The binder covers a surface made of a proline-rich loop and a neighbouring helical face, where nonpolar side chains lie among polar and charged ones. This surface belongs to the probable Fe(2+)-trafficking protein of Wigglesworthia glossinidia brevipalpis.

Target sequence: MKRNIFCHFMKNFHERLDFPPYPGSIGKKIYKNISKKAWEIWKNHQTILINEKQLNMLNKKDRKTIEIEMINFLFKNK

Starting minibinder, 83 residues: SPKERRQNSPVGRMLKTLIRIVQSMIKTAEDKFNALDAVVERNKGRMSPADKARADAIDDGLEAIFFTLNFIENQLERALAAL

Structure prediction before any mutation:
């Protein structure tokens, strides 16, 4: 209970994040369900996505693309 | 291990410090984003179109800052791992 949670992405118990890594209700969901290790895996995937698609963080549509990919990556069961 | 030794070198320690600084900036940006959302939620139905436009502009800026800092933080972590 203290430092480990059941991580939805890893399908096993792993060390929890220190705080929500993303704002709003999505961030709270990640904090409750996604381990520190899974978040690190997503961050690496995010970097690849940004570089491969040449996404621009100043562009709102590109940030939405990243957010949608984050949700699918972390929580999609299939 | 040799990797741990390189990561504890002067360059490795500098990267760790920069990562910690960027992580603090990310937390601050997240806190400000959540604070803005709370203000907007408390005042929905009482906001003028001008107030809403200003809130939207600030939200967009904070979001852009947040995403940019996350990208930078990950680039620094990759640099540390590559030592």
């Amino acid at each position: 209970m203290k430092r480990n949670i059941f991580c939805h992405f890893m399908k096993n118990f792993h060390e929890r994040l220190d705080f929500p890594p993303y704002p709003g209700s999505i961030g709270k969901k990640i904090y409750k369900n996604i381990s520190k290790k899974a978040w690190e895996i997503w961050k690496n995937h995010q970097t690849i996505l940004i570089n491969e698609k040449q996404l621009n963080m100043l562009n709102k549509k590109d940030r939405k693309t990243i957010e949608i990919e984050m949700i699918n990556f972390l929580f999609k069961n299939k | 291990s040799p990797k741990e030794r390189r990561q504890n070198s002067p360059v490795g320690r500098m990267l760790k410090t920069l990562i910690r600084i960027v992580q603090s900036m990310i937390k601050t940006a997240e806190d400000k984003f959540n604070a803005l959302d709370a203000v907007v939620e408390r005042n929905k139905g009482r906001m003028s179109p001008a107030d809403k436009a200003r809130a939207d502009a600030i939200d967009d800026g904070l979001e852009a800052i947040f995403f940019t800092l996350n990208f930078i933080e990950n680039q620094l972590e990759r640099a540390l791992a590559a030592l």

The binder's second helix lies against the target loop from F19 to G24. Its third helix places F67 among target Y22, M57, R63 and I66, with acidic residues on either side pairing with target K43 and R63. All structures and binding effects here are model predictions, and experiments might show something different. Each variant is compared with its parent, the best design so far, and substitutions always refer to the binder.

What happens when F66L and F71Y are made together in the third helix?

Prediction: Expected affinity is about the same, and the starting design remains the parent. Y71 adds a hydrogen bond to target N51 and reaches target M57, while the smaller L66 keeps target P23 but loses Y22. A gain and a loss may cancel, though this pair cannot show that.

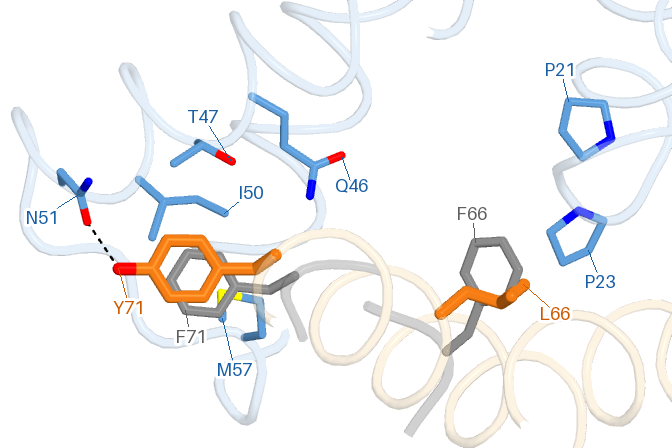
F66L and F71Y near target P23, T47, I50, N51 and M57, with old side chains gray, new ones orange and target residues blue. Throughout, dashed lines are the polar contacts of just the one model drawn; only those that persist from model to model count as bonds in the text.

How does the binder respond to F33L with N70T?

Prediction: This variant is expected to be a far stronger binder and becomes the parent. On the second helix, L33 rests on target P23 as phenylalanine did. On the third, T70 only grazes target K43 and Q46, while binder N74 gains a hydrogen bond to target N44. These modest changes do not explain so large a gain, and neither substitution can be credited alone.

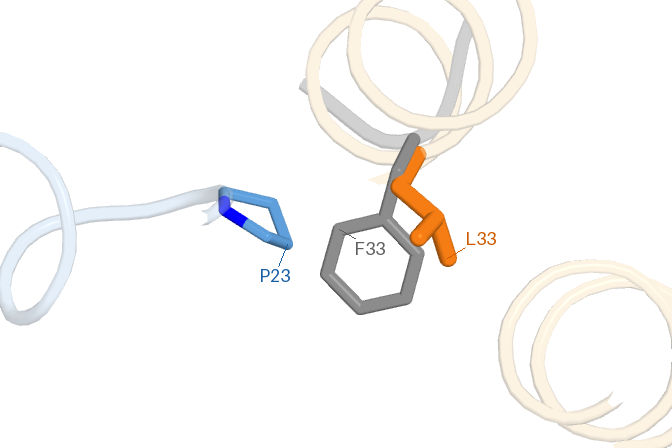
F33L beside target P23.

Does S1N, at the binder's amino terminus, make a difference?

Prediction: Computed affinity holds level, so the parent stays. Neither serine nor asparagine makes lasting contact with the target from this loop position.

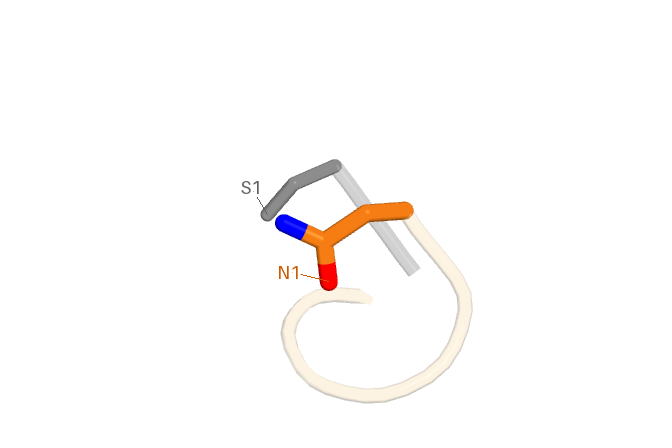
S1N, with no target residue near enough to be drawn.

What comes of combining K27W on the second helix with A64D on the third?

Prediction: Predicted affinity falls sharply, and the pair is dropped. W27 lies against target F19 as lysine did. D64 trades alanine's nonpolar contact with target L58 for a salt bridge to target R63, and binder D60 loses its own bonds to that arginine. A carboxylate may be costly in this nonpolar spot, although the bulky tryptophan could also contribute.

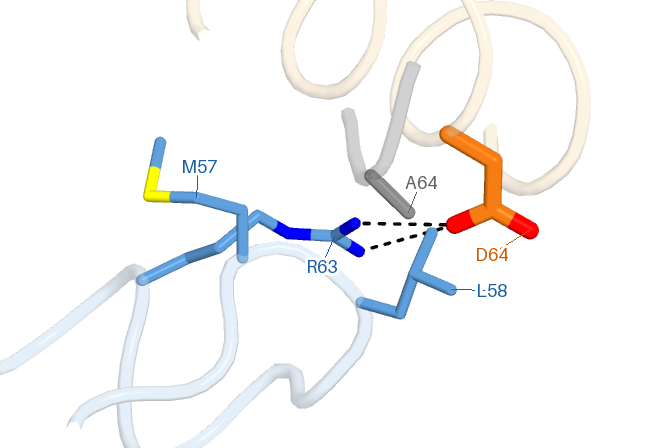
A64D among target M57, L58 and R63.

What if N74D turns a third-helix amide into an acid?

Prediction: The substitution is expected to hurt, with some doubt, and is not kept. Asparagine touches target K43 and hydrogen-bonds to its backbone and to target N44 and T47. Aspartate retains only the T47 bond. Its side chain cannot donate a hydrogen bond, which may make it a poorer partner for this polar patch.

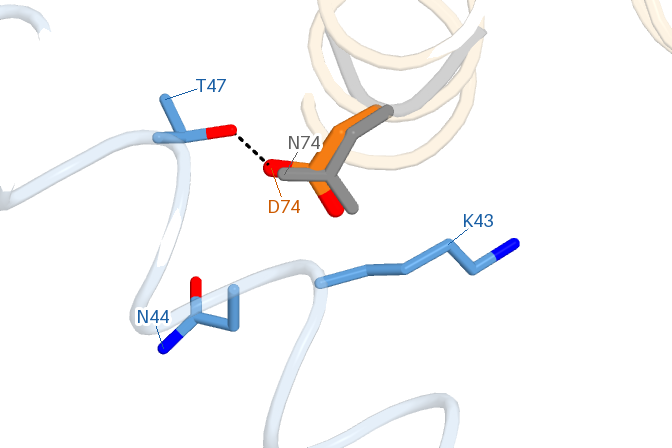
N74D with target K43, N44 and T47.

How does K27Q fare?

Prediction: No real change in binding is expected, and the parent stands. Lysine leans on target F19, whereas glutamine only brushes F19 and P20. Neither the charge nor that contact appears essential.

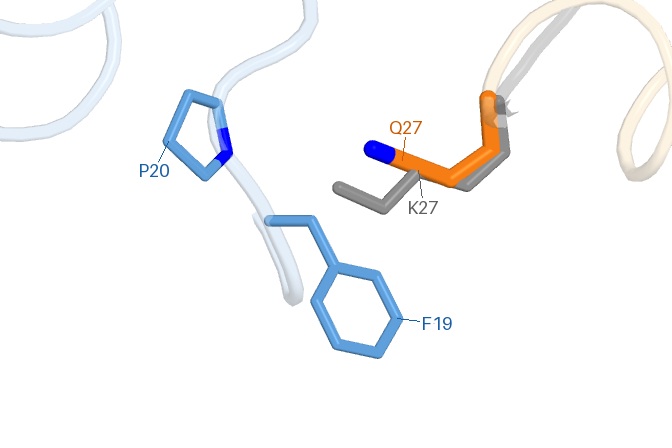
K27Q near target F19 and P20.

What does F71Y do when paired with M25L?

Prediction: Predicted affinity rises slightly, and both substitutions are carried forward. Tyrosine preserves the ring's contacts with target T47, I50 and N51, and its hydroxyl adds a hydrogen bond to N51. Position 25, on the second helix, does not engage the target before or after. The new bond is a plausible cause, but an indirect effect of leucine cannot be excluded.

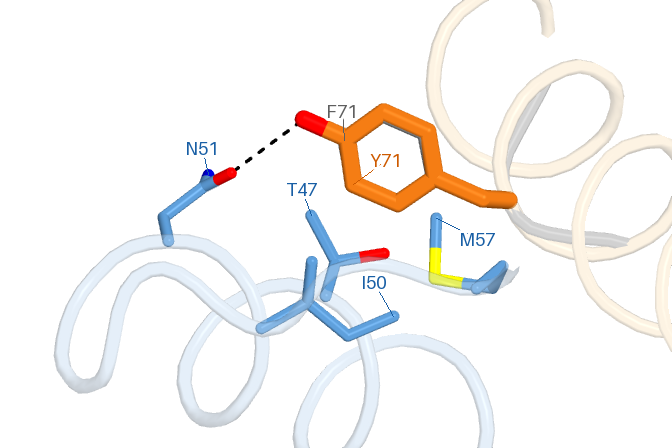
F71Y against target T47, I50, N51 and M57.

What follows from removing two charges with K27M and D60Q?

Prediction: The variant is expected to be a slightly weaker binder and is set aside. Methionine maintains the contact with target F19. On the third helix, Q60 touches target K60 and hydrogen-bonds to target R63, but lacks aspartate's salt bridge. That loss may carry a small cost, though it is not separated from the methionine's effect.

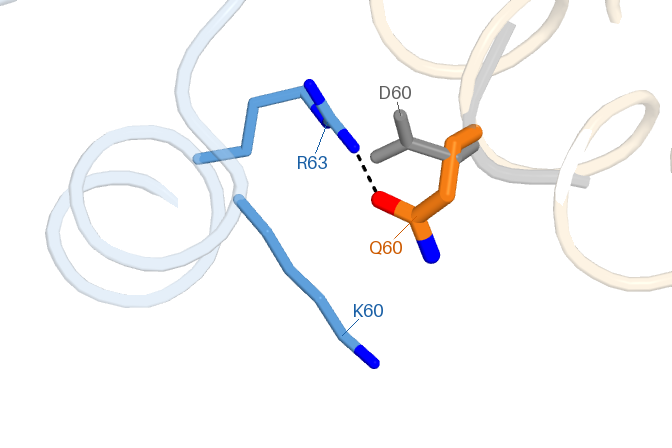
D60Q beside target K60 and R63.

Do G12A and K27R, both in the second helix, alter binding?

Prediction: Modelled affinity is essentially unchanged, and neither is adopted. Position 12 stays out of the interface. Arginine, long and positive like lysine, takes over the contact with target F19.

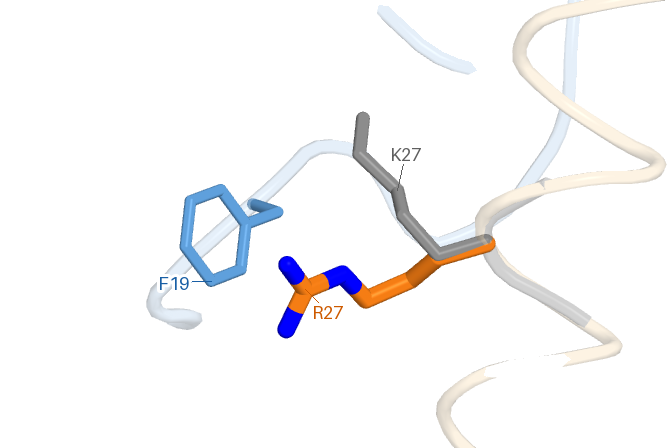
K27R next to target F19.

What about A55S in the third helix?

Prediction: It is expected neither to help nor to hurt, so alanine stays. Neither residue settles against the target, leaving the added hydroxyl without a partner there.

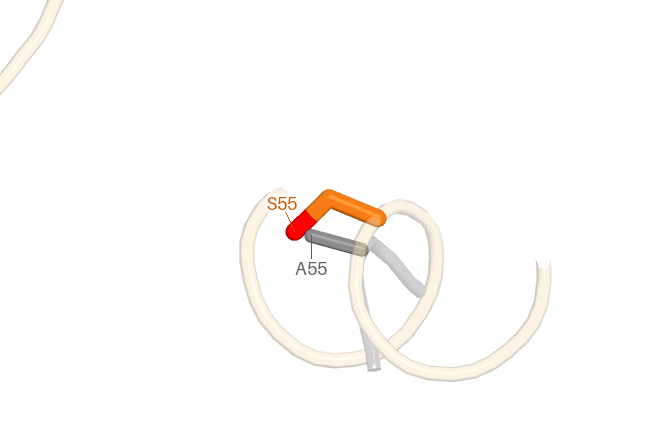
A55S, with no target residue close enough to show.

How does D60Q behave alongside A64V?

Prediction: Predicted affinity stays about where it was, and the parent is retained. Q60 again gives up the salt bridge while hydrogen-bonding to target R63, and valine meets target L58 as alanine did. Position 64 seems to have room for a slightly larger nonpolar group, and the charge at binder position 60 looks dispensable in this setting.

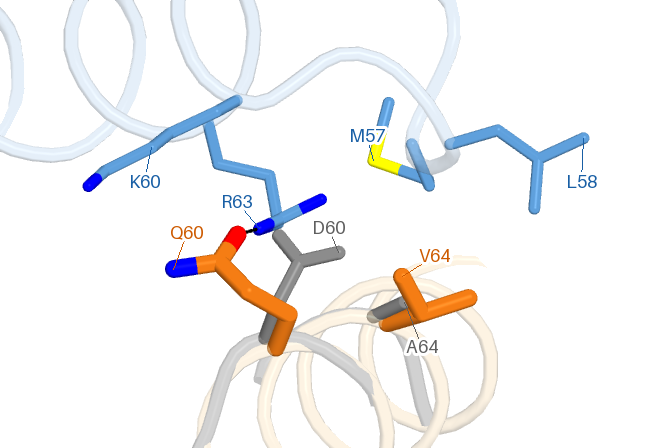
D60Q and A64V with target M57, L58, K60 and R63.

What is the effect of E30V in the second helix?

Prediction: This substitution is expected to help slightly, and the variant becomes the parent. Valine sits on target Y22 and P23, as glutamate did. Elsewhere, binder F66 gains contact with target P21, and binder T70 with target K43. A compact nonpolar side chain probably suits the tyrosine and proline rings better than a charged one.

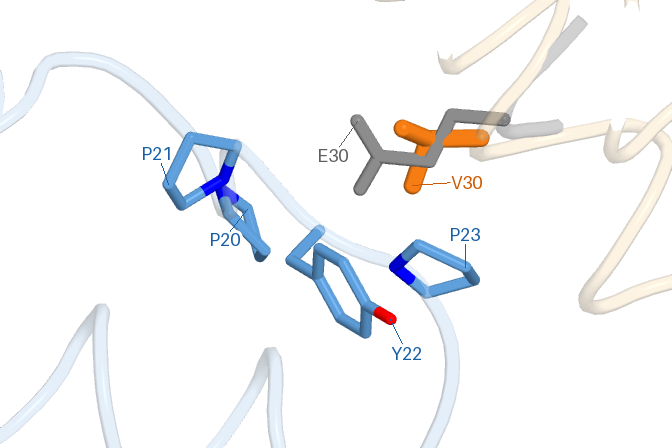
E30V against target P20, P21, Y22 and P23.

Does lengthening the amide side chain with N74Q matter?

Prediction: Binding is expected to be comparable, and asparagine is kept. Glutamine still touches target K43 but loses the hydrogen bonds to target N44 and T47, and binder E77 loses its salt bridge to K43. Lost bonds alone therefore seem unlikely to explain the earlier aspartate result, which may owe more to negative charge.

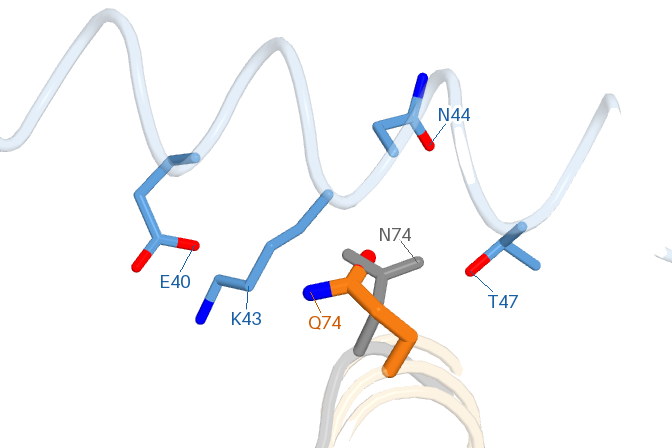
N74Q near target E40, K43, N44 and T47.

What happens with D60Y and Y71V together?

Prediction: A much weaker binder is expected, and the parent stays. Y60 loses hold of target R63, as does binder E63. V71 touches target M57 but gives up tyrosine's contacts with target T47, I50 and N51, including the hydrogen bond. Valine is probably too short to cover that patch, though either substitution could account for much of the drop.

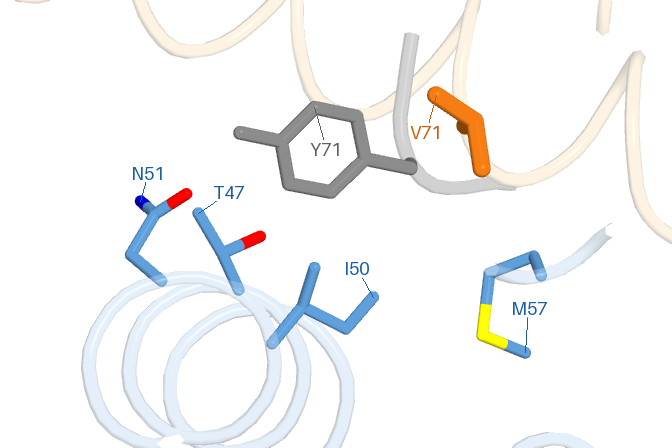
Y71V with target T47, I50, N51 and M57.

How do E63D and T68W play out in the third helix?

Prediction: Computed affinity hardly moves, so neither is retained. The shorter D63 keeps the salt bridge to target R63 but loses the one to target K60. Tryptophan lies against target M57, which threonine only skimmed, yet the added contact brings no net benefit in this pair.

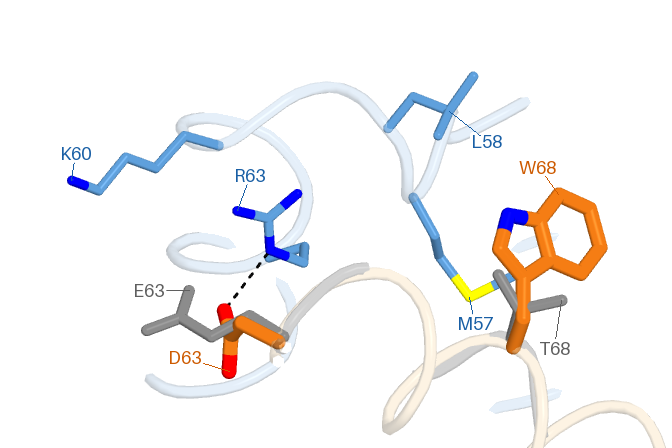
E63D and T68W near target M57, L58, K60 and R63.

What does F66V do by itself?

Prediction: The variant is expected to bind about as well as the parent, which is kept. Phenylalanine spans target P21, Y22 and P23, while valine scarcely reaches the prolines. Binder Q23 and I26 gain contact with target F19, which may compensate.

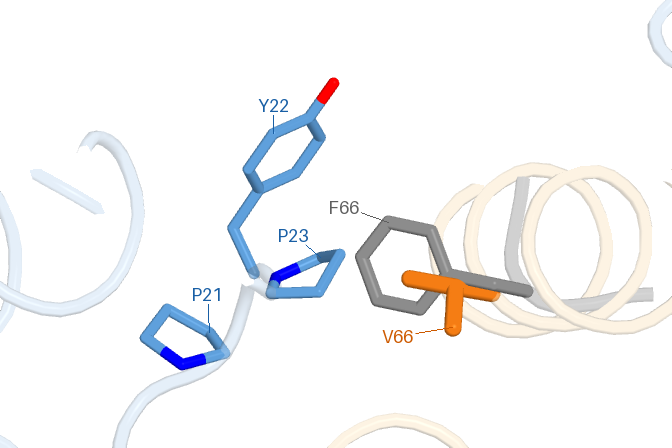
F66V beside target P21, Y22 and P23.

What results from K27R combined with E63S?

Prediction: Predicted affinity is steady, and the parent is unchanged. R27 preserves the contact with target F19. S63 still touches target R63 but cannot form glutamate's salt bridges to target K60 and R63. Those bridges may be worth little overall, as is common where water competes for charged groups.

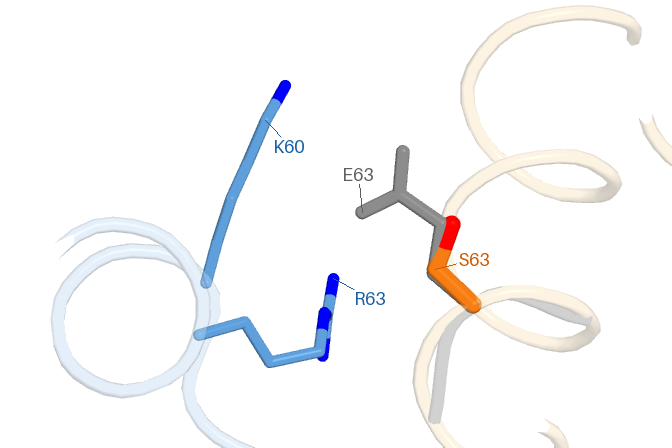
E63S with target K60 and R63.

How does the binder take the smaller residues of L33G and F66L?

Prediction: Little difference in affinity is expected, and neither is carried forward. Glycine loses leucine's contact with target P23, and L66 keeps target Y22 and P23 but not P21. Binder V30 picks up that proline, while binder Q23 and I26 meet target F19. The loop seems to accept several arrangements of side chains.

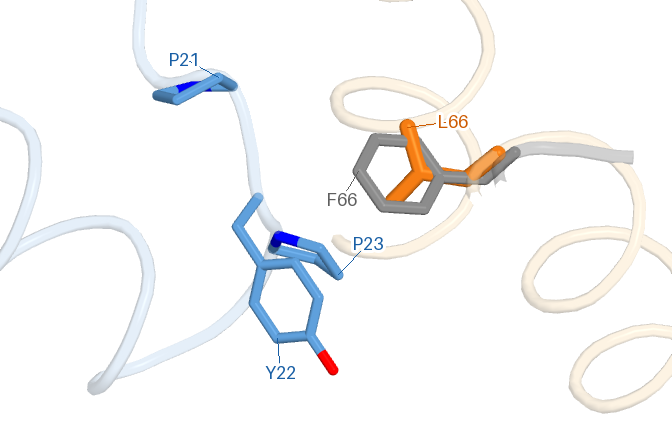
F66L against target P21, Y22 and P23.

What do the arginines of K27R and N74R bring?

Prediction: Modelled binding is on a par with the parent, which remains in place. R27 again rests on target F19. R74 keeps contact with target K43 and a hydrogen bond to target N44, while the bond to target T47 passes to binder Q75. Position 74 thus appears to tolerate a long, positive side chain.

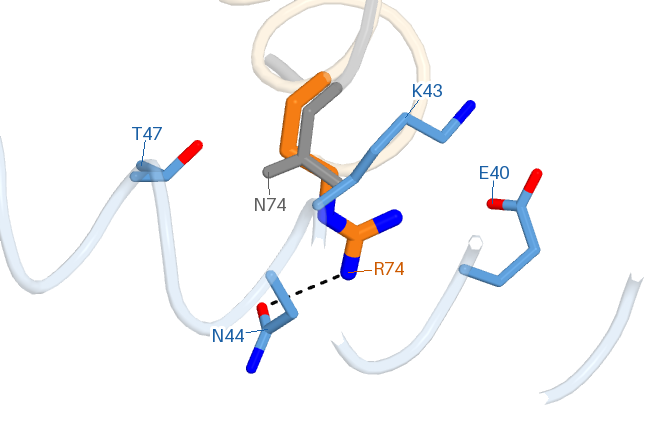
N74R among target E40, K43, N44 and T47.

The best design overall carries M25L, E30V, F33L, N70T and F71Y. It is expected to be a far stronger binder than the starting design, and its interface is predicted with confidence.

Final sequence: SPKERRQNSPVGRMLKTLIRIVQSLIKTAVDKLNALDAVVERNKGRMSPADKARADAIDDGLEAIFFTLTYIENQLERALAAL

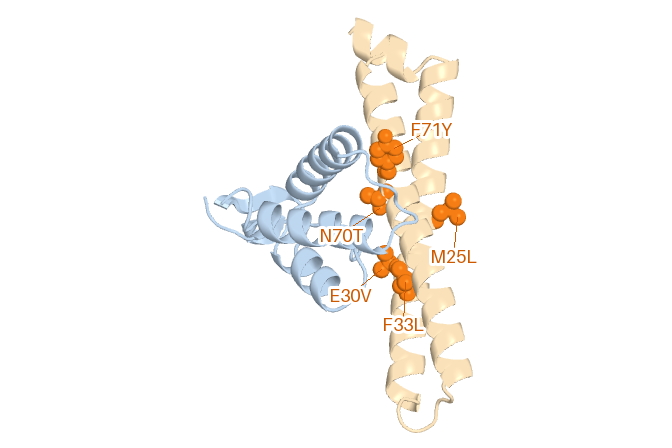
The whole final complex, with the target pale blue, the binder pale orange and side chains that differ from the start as orange spheres.

For this target, the predictions favor an aromatic centre on the binder's third helix. F67 lies among target Y22, M57, R63 and I66, although no variant tests it. Y71 covers target T47 and I50 and hydrogen-bonds to N51. Against the target's proline-rich loop, they favor valine over glutamate at binder position 30, while positions 27 and 66 accept several side chains. L33 with T70 gives the largest predicted gain, though the tolerance of glycine at 33 suggests that leucine's own contact is not the reason.

Around this centre, the predictions favor a small nonpolar residue at binder position 64, facing target L58, and an amide or arginine at 74, facing target K43 and N44. Acids at binder positions 60 and 63 complement target R63, but each can give way to a neutral polar residue at little predicted cost. The changes to avoid are K27W with A64D, D60Y with Y71V, and probably aspartate at 74.